# A nanobody on the strands and loops of a cupin barrel protein

The surface covered by this nanobody was a patch of strands and adjoining loops on the Cupin 2 conserved barrel domain-containing protein from Bradyrhizobium sp. C9. It offered aliphatic, aromatic and proline side chains, with polar and charged residues among them. All structures and binding effects described here were computed, and none was measured.

Target sequence: MLRCADCDRSFTGEGGCGARCTEPRQQKRGNLTGMNMEIVTSISELKPGDTSTLHIHHGDESYYFLEGGTVELPDGRQVPIPTGTIGLNVRDTPHGAYKVVGDKTIKLLTVHIVDKGKPLYDTPK

Starting nanobody: QVQLVESGGGLVQAGGSLRLSCAASGSISGIINEGWYRQAPGKQRELVAAIVSGVLTLYADSVKGRFTLSRDNAKNTVYLQMNSLKPEDTAVYYCNVGMFNQYWGQGTQVTVSS

Modelled complex:
């Protein structure tokens, strides 16, 4: 089990720690028939102060914000995320690098369809 | 909703330069990730260059030192300056912008002849 406490808690995606420093609240994992890929469905909560580090996935990530919030970028800009926001991070698209701010916990549903045998989170090349 | 207008592609001889532009309009306040991807026939789409969270600029190893990504905040436009072009840079180039809502351009062809 990957633990954020075992990774550098500074702004980094190294060493097997995921881009989120929180464990998912719920997670289900399965193999895709006829492919060397897996599907991972997760519900995660990101509290104020939690970070997402810069990362990629070895496959596509679809996501849905069950509860929105506000994030702060490295340059100090604050960006609101409305509840109900959906989106897609395509394979090898770098993303992350933000901190949750304000008084709301973000609740996020993610579905990753990724290559088996590689870490779910990885650093950009 | 975000609208993207891509321009600047075309045919150029090896060693030449092109500048791609991607102008964003509409509900753009949530755009913090911006970049260019390319896909050559029979190959997977690959990252060329990206600005992540407004400040972190990344380049594919194959383009470092030749391509420069920049942004004009007043025009909400991202530029890809491509210098010292090679035949292997031939591809359809796609602009991608967003943060949590992702928007893709229709693609612009870049052809580098030897």
């Amino acid at each position: 089990m990957l633990r954020c406490a075992d990774c550098d808690r500074s702004f980094t995606g190294e060493g097997g720690c995921g881009a989120r420093c929180t464990e998912p609240r719920q997670q289900k994992r399965g193999n895709l028939t006829g492919m060397n890929m897996e599907i991972v469905t997760s519900i995660s909560e990101l509290k104020p102060g939690d970070t997402s580090t810069l990362h990629i996935h070895h496959g596509d990530e679809s996501y849905y914000f069950l509860e929105g919030g506000t994030v702060e970028l490295p340059d100090g800009r604050q960006v609101p995320i409305p509840t109900g926001t959906i989106g897609l991070n395509v394979r090898d698209t770098p993303h992350g690098a933000y901190k949750v701010v304000g008084d709301k916990t973000i609740k996020l549903l993610t579905v990753h369809i990724v290559d088996k045998g590689k870490p779910l989170y990885d650093t950009p090349k | 909703q975000v609208q993207l207008v891509e321009s600047g592609g075309g045919l150029v001889q090896a060693g030449g330069s092109l500048r791609l532009s991607c102008a964003a309009s509409g509900s753009i306040s949530g755009i913090i990730n911006e970049g260019w991807y390319r896909q050559a026939p029979g190959k997977q789409r690959e990252l060329v260059a990206a600005i992540v969270s407004g400040v972190l600029t990344l380049y594919a190893d194959s383009v470092k030192g030749r391509f420069t990504l920049s942004r004009d905040n007043a025009k909400n436009t991202v530029y890809l300056q491509m210098n010292s072009l090679k035949p292997e840079d031939t591809a359809v180039y796609y602009c991608n912008v967003g943060m949590f809502n992702q928007y893709w351009g229709q693609g612009t062809q870049v052809t580098v002849s030897s």

Numbering is sequential along each chain and follows no antibody scheme. At the start, CDR1 touched target L73, CDR2 spread across target L54, P74, D75 and P94, and F100 of CDR3 lay against target Y63, F65, I81 and Y98. The framework met target V90, T93 and P94.

## CDR2 and the neighbouring loops

Within the binder, the G30→W/S53→G change increased predicted affinity. S53 had hydrogen-bonded to the backbone of target G96 and A97. Glycine instead made a backbone-to-backbone hydrogen bond with target D75, while binder I31 gained a backbone hydrogen bond to target R77 and binder L56 settled on target P74. Position 30 made no lasting contact before or after, so the glycine seemed the likelier cause, although it was not tested alone. This mutant became the working design.

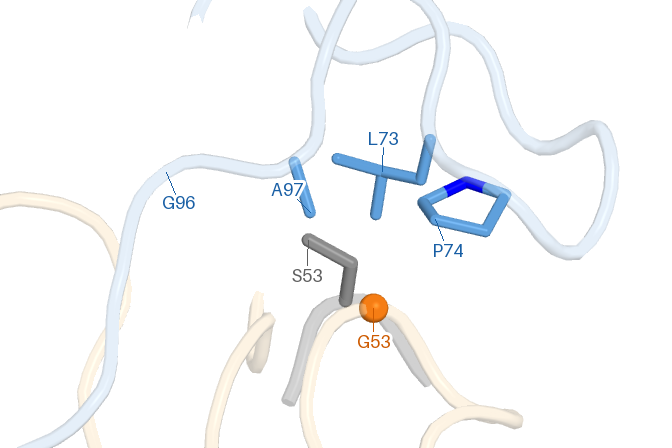
S53→G beside target L73, P74, G96 and A97, with the old side chain in gray, the new residue in orange and the target's residues in blue. Each close-up shows one of several predicted models, with close polar atoms joined by dashes; the text goes by what most predictions agree on, which may be fewer bonds.

The I31→Y/Y59→G mutant's predicted affinity was about the same. Position 31 held target R77 through its backbone, which tyrosine could do equally well. G59 formed a backbone hydrogen bond to target K125, which Y59 had only grazed, and binder D61 added a salt bridge there. That lysine ends the target chain and may be too mobile to offer much. Neither substitution was kept.

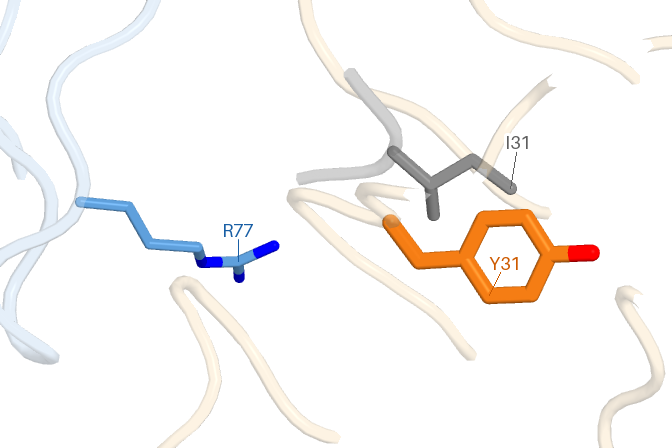
I31→Y beside target R77.

For G53→S/N101→T, computed binding was sharply down. Serine recovered its bonds to the backbone of target G96 and A97, but the bonds to target D75 and R77 disappeared, as did the contact of binder L56 with target P74. T101 gained a hydrogen bond to the backbone of target I86. The reversal of the earlier rearrangement pointed to the serine, without clearing the threonine, and the pair was dropped.

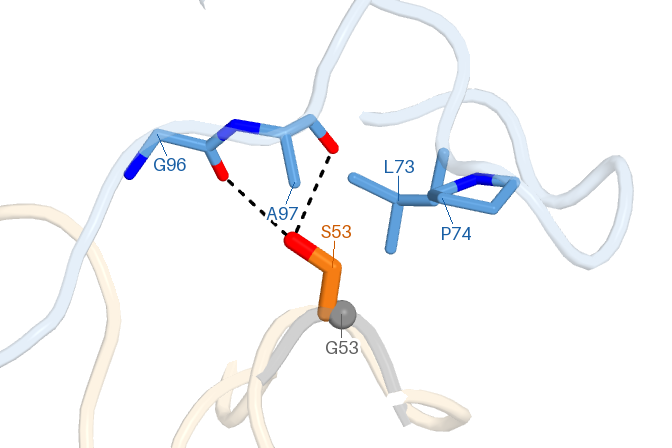
G53→S with target L73, P74, G96 and A97.

The N33→I/Y59→E change greatly decreased predicted affinity. N33 had lightly touched target P94 and H95, and Y59 target K125. The mutant could not be placed reliably on the target, so there were no new contacts to explain the loss or divide the blame. The working design stood.

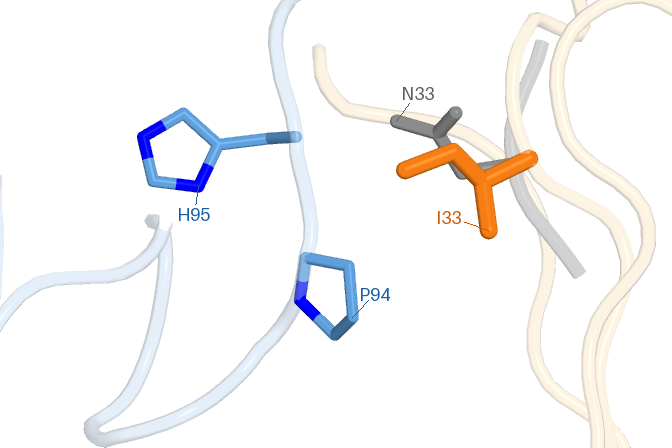
N33→I near target P94 and H95.

The G54→A/L56→G mutant's modelled affinity fell steeply. Removing the leucine side chain left position 56 without its contact on target P74. A54 reached that proline instead, but the nanobody shifted, binder V55 left target P74 and D75 for target L54, and binder G53 lost its bond to target D75. Either the added methyl or the missing leucine could have unseated the loop, and both substitutions were discarded.

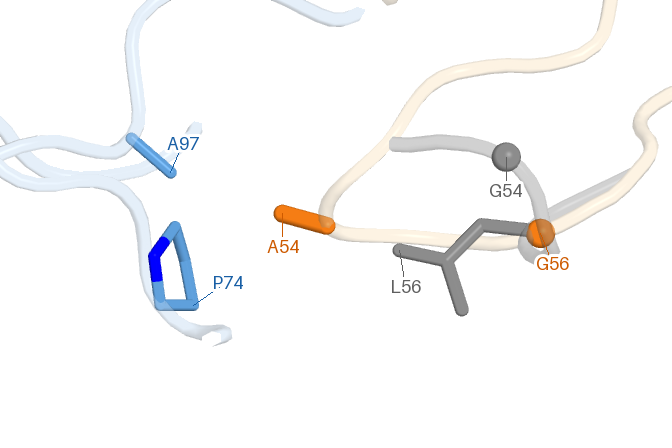
G54→A/L56→G with target P74 and A97, the old binder laid onto the new pose.

The prediction for V52→L/Y59→R was that binding went down. L52 lay against target L54 and P94 just as valine had, and R59 lost the tyrosine's faint contact with target K125. Further away, binder I31 lost its bond to target R77. The longer side chain at 52 may have nudged CDR1, though the pair did not establish that. It was not carried forward.

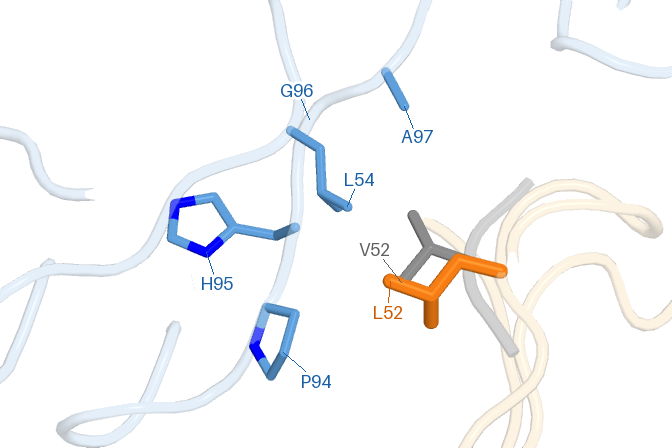
V52→L among target L54, P94, H95, G96 and A97.

The G53→F/G54→E change did not appreciably alter predicted affinity. The nanobody shifted, and the backbone hydrogen bonds to target D75 and R77 were lost. In exchange, F53 rested on target P74 and A97, binder Y37 hydrogen-bonded to target T93, and E54 formed a salt bridge with target R77, albeit close to the like charge of target D75. Gains and losses apparently cancelled in this different seating, and the working design kept both glycines.

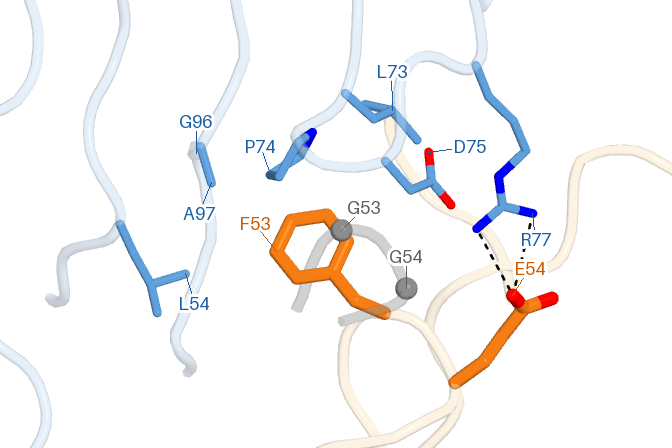
G53→F/G54→E with target L54, P74, D75, R77 and A97.

## The CDR2 turn and the flank of CDR3

The G54→S/Q102→L mutant's expected affinity decreased. S54 hydrogen-bonded to target R77, but the binder's backbone bonds to target D75 and R77 were lost. In CDR3, Q102 had hydrogen-bonded to the backbone of target L88 and to target N89, whereas leucine could only lean against L88. With both sites disturbed, neither substitution could be singled out, and neither was kept.

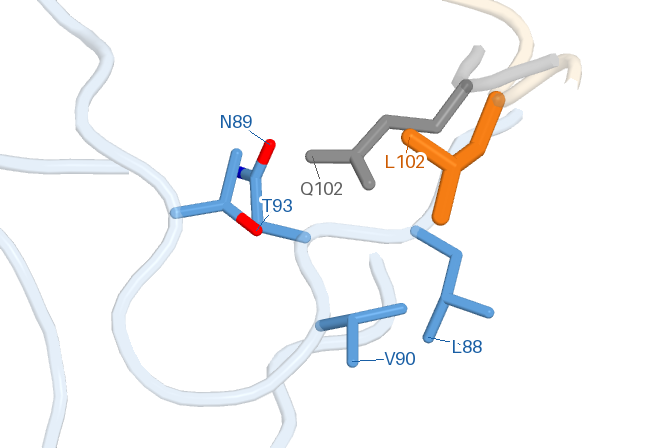
Q102→L beside target L88, N89, V90 and T93.

For Q102→N alone, computed binding was flat. The shorter amide touched target L88 without making the glutamine's hydrogen bonds, which suggested that those bonds were worth little, as is common where water can compete for them. Glutamine stayed.

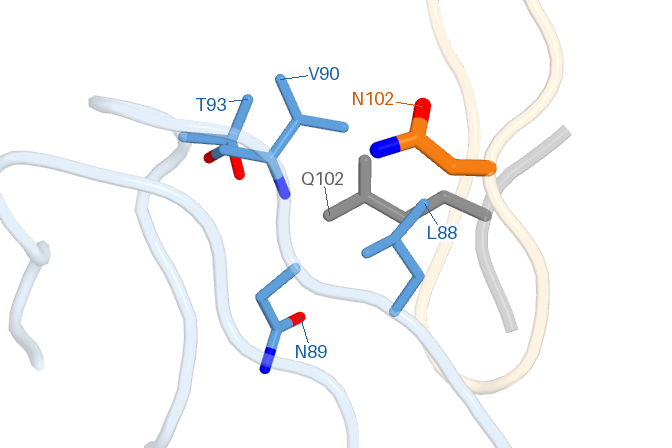
Q102→N beside target L88, N89, V90 and T93.

The single substitution G54→L greatly decreased predicted affinity. The glycine had sat at the edge of target D75 and R77, and with leucine no dependable pose emerged. A hydrophobic group would be a poor partner for those charges, and the turn may need glycine's backbone freedom. Size alone seemed an incomplete explanation, since glutamate had been tolerated here alongside binder F53. The mutant was set aside.

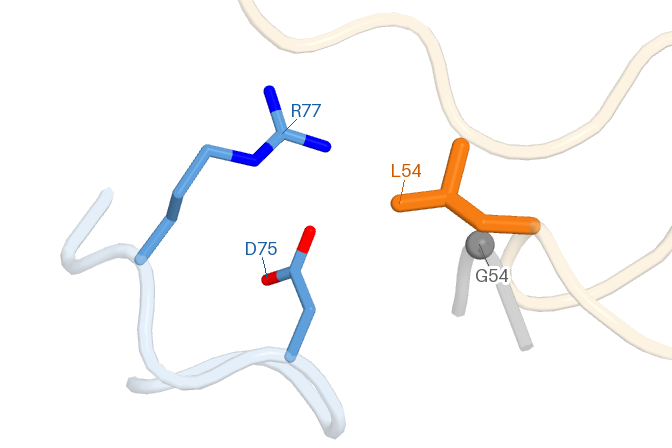
G54→L near target D75 and R77.

## CDR1 and CDR3 along the target's strands

The W30→Y/I32→L mutant's predicted affinity increased. Where tryptophan had found no steady partner, Y30 lay on target V79 and P80, a nonpolar surface well suited to an aromatic ring. Position 32 moved its contact from target L73 to H95. Binder M99 and F100 also closed on target V79, although F100 gave up target F65 and its backbone bond to target Y63. Better packing around V79 was a plausible cause, with the credit belonging to the pair. This became the working design.

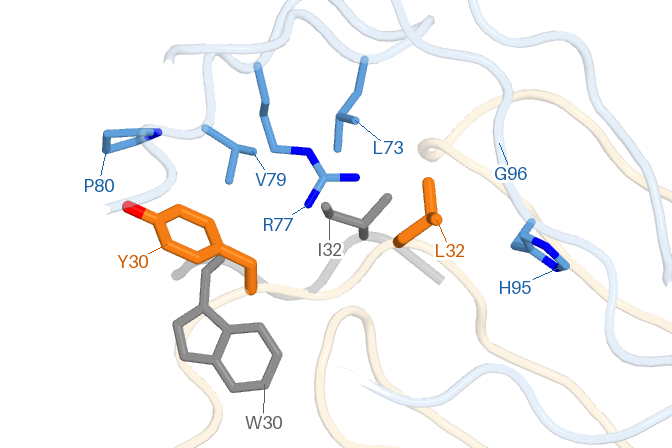
W30→Y/I32→L with target L73, R77, V79, P80 and H95.

With Q102→L alone on this background, modelled binding was down. Glutamine now only skimmed target L88, N89 and V90. Leucine reached target T93, while binder W104 lost its own contact there, so one contact seemed to displace another. Together with the tolerated asparagine, this suggested a preference for a polar amide at 102, and glutamine was retained.

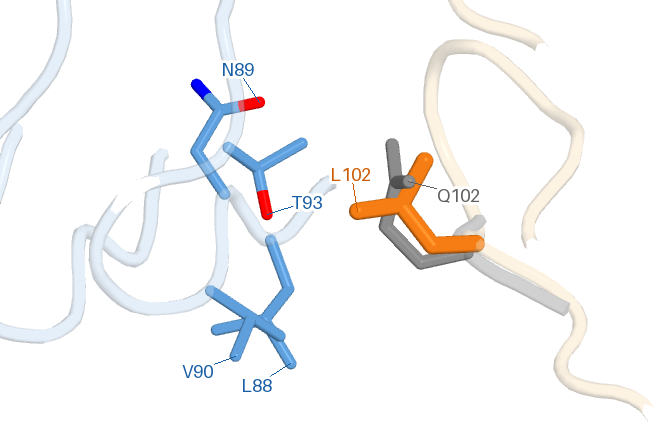
Q102→L with target L88, N89, V90 and T93.

## The CDR2 contacts and the tip of CDR3

The G53→L/F100→Q change decreased predicted affinity by a wide margin. G53 had supplied the bond to target D75, while F100 had nestled among target Y63, V79, I81 and T85 and paired its backbone with that of target L88. No trustworthy pose remained to show which change mattered more, and both were rejected.

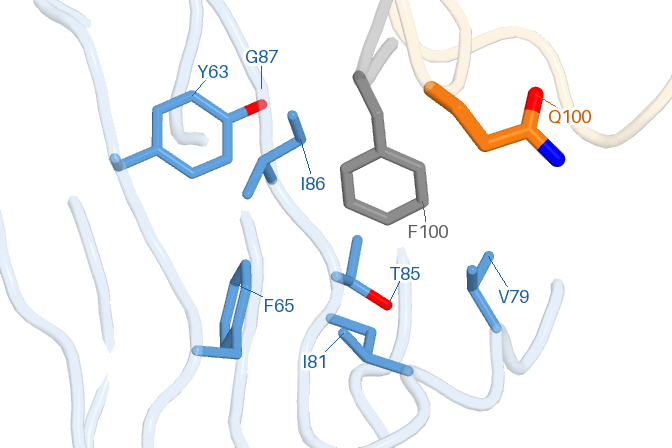
F100→Q among target Y63, F65, V79, I81 and T85, the mutant laid onto the earlier design's pose.

The V55→I/F100→G mutant's computed affinity decreased. I55 kept the valine's contacts with target P74 and D75, but G100 hardly reached the target, having lost both the ring's packing and the bond to target L88. Binder M99 moved onto target I81 and T85, perhaps cushioning the loss, while binder Y30 slipped off target V79. The missing ring was the likelier cause, and the working design was unchanged.

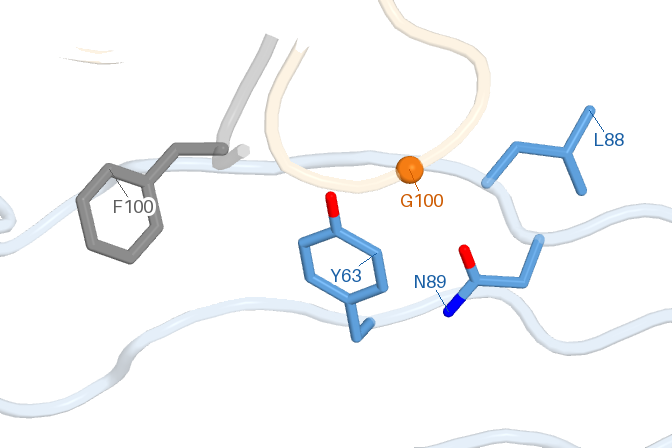
F100→G near target Y63, L88 and N89, the old binder laid onto the new pose.

## Around target D75, R77 and P94

The prediction for I31→L/Y59→R was essentially flat binding. L31 preserved the backbone bond to target R77, as tyrosine had, and R59 brushed target K125 much as Y59 did. Binder F100 traded target V79 for F65, and binder Y30 lost target P80. Tolerance of R59 here hinted that V52→L had caused the earlier decline, although the backgrounds differed. Neither substitution was adopted.

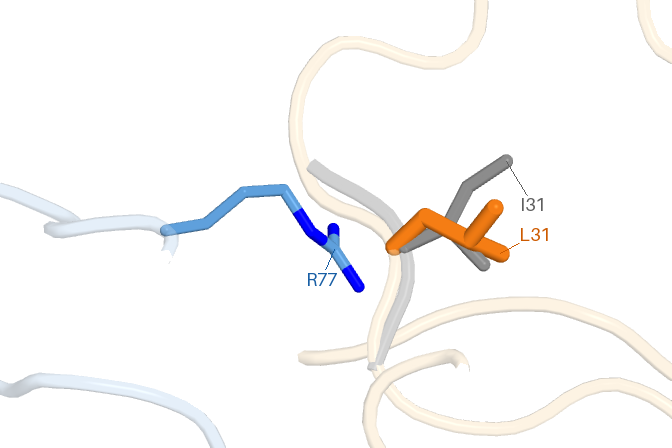
I31→L beside target R77.

On its own, G53→I greatly decreased modelled affinity. Isoleucine touched target P74, but the nanobody shifted, the backbone bonds to target D75 and R77 broke, and binder V52 left target L54. No side chain tried at 53 had shown the D75 bond, which suggested that only glycine let the loop approach in that way. Glycine was kept.

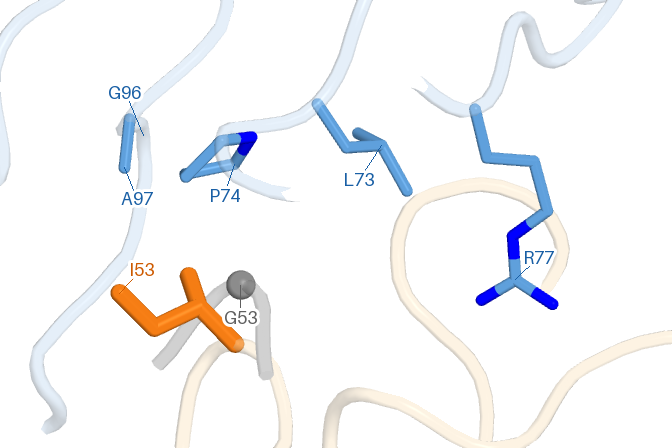
G53→I with target L73, P74, R77, G96 and A97.

The G98→Q mutant's predicted affinity increased. Glycine had made no persistent contact, whereas glutamine reached lightly toward target N89, T93, P94 and H95. Binder Q102 settled against target L88, while binder L32 lost target H95, and binder M99 lost target V79 and a backbone bond to target Y63. Glutamine may have filled a gap beside a partly polar loop, but the contacts did not clearly explain the gain. The substitution was kept.

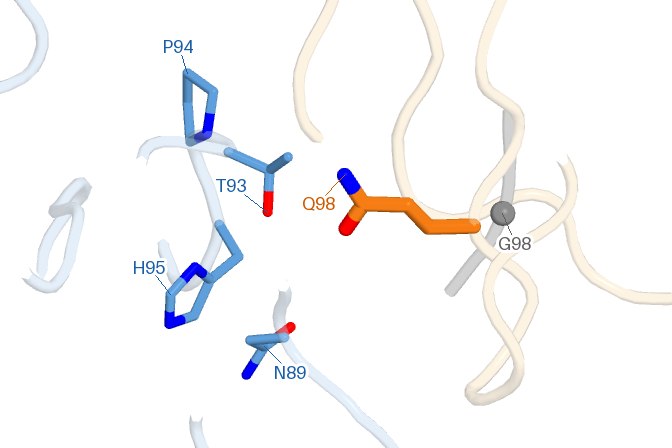
G98→Q with target N89, T93, P94 and H95.

## The whole interface

The best design overall carried G30→Y/I32→L/S53→G/G98→Q. It was predicted to bind far better than the starting nanobody, and its interface was modelled with confidence.

Final nanobody: QVQLVESGGGLVQAGGSLRLSCAASGSISYILNEGWYRQAPGKQRELVAAIVGGVLTLYADSVKGRFTLSRDNAKNTVYLQMNSLKPEDTAVYYCNVQMFNQYWGQGTQVTVSS

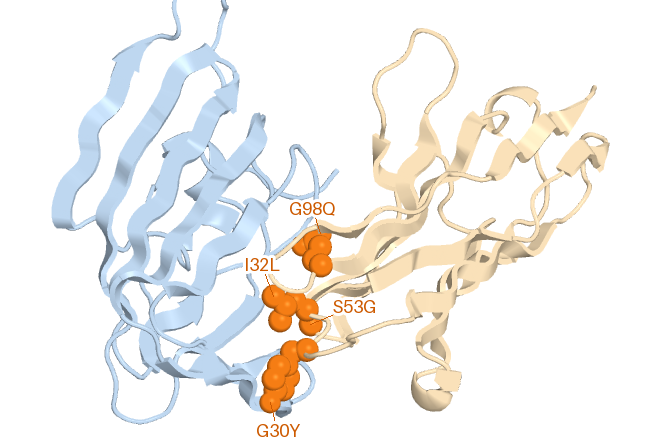
The final complex, with the target in pale blue, the binder in pale orange and the side chains that differ from the start as orange spheres.

The predictions favored a binder that met target D75 and R77 with its backbone. That called for glycine at binder position 53, best accompanied by glycine at 54, while 31 accepted isoleucine, leucine or tyrosine. Around this turn, the binder's aliphatic V52, V55, L56 and L58 covered target L54, P74 and P94, and framework Y37, L47 and W104 rested on target T93 and P94.

Along the strands, the predictions favored tyrosine at binder position 30 over target V79 and P80, paired with leucine at 32, which finished against target L73. They also favored phenylalanine at 100 against target Y63, I81 and T85, glutamine at 98, and an amide at 102.

They disfavored isoleucine at binder position 53 and leucine at 54 or 102, each tested alone. Paired substitutions also argued against serine or leucine at 53, enlarging V52, stripping the hydrophobic side chain from 56 or 100, and combining I33 with E59. On this surface, a new side-chain contact that cost the backbone bonds to target D75 and R77 was predicted at best to break even.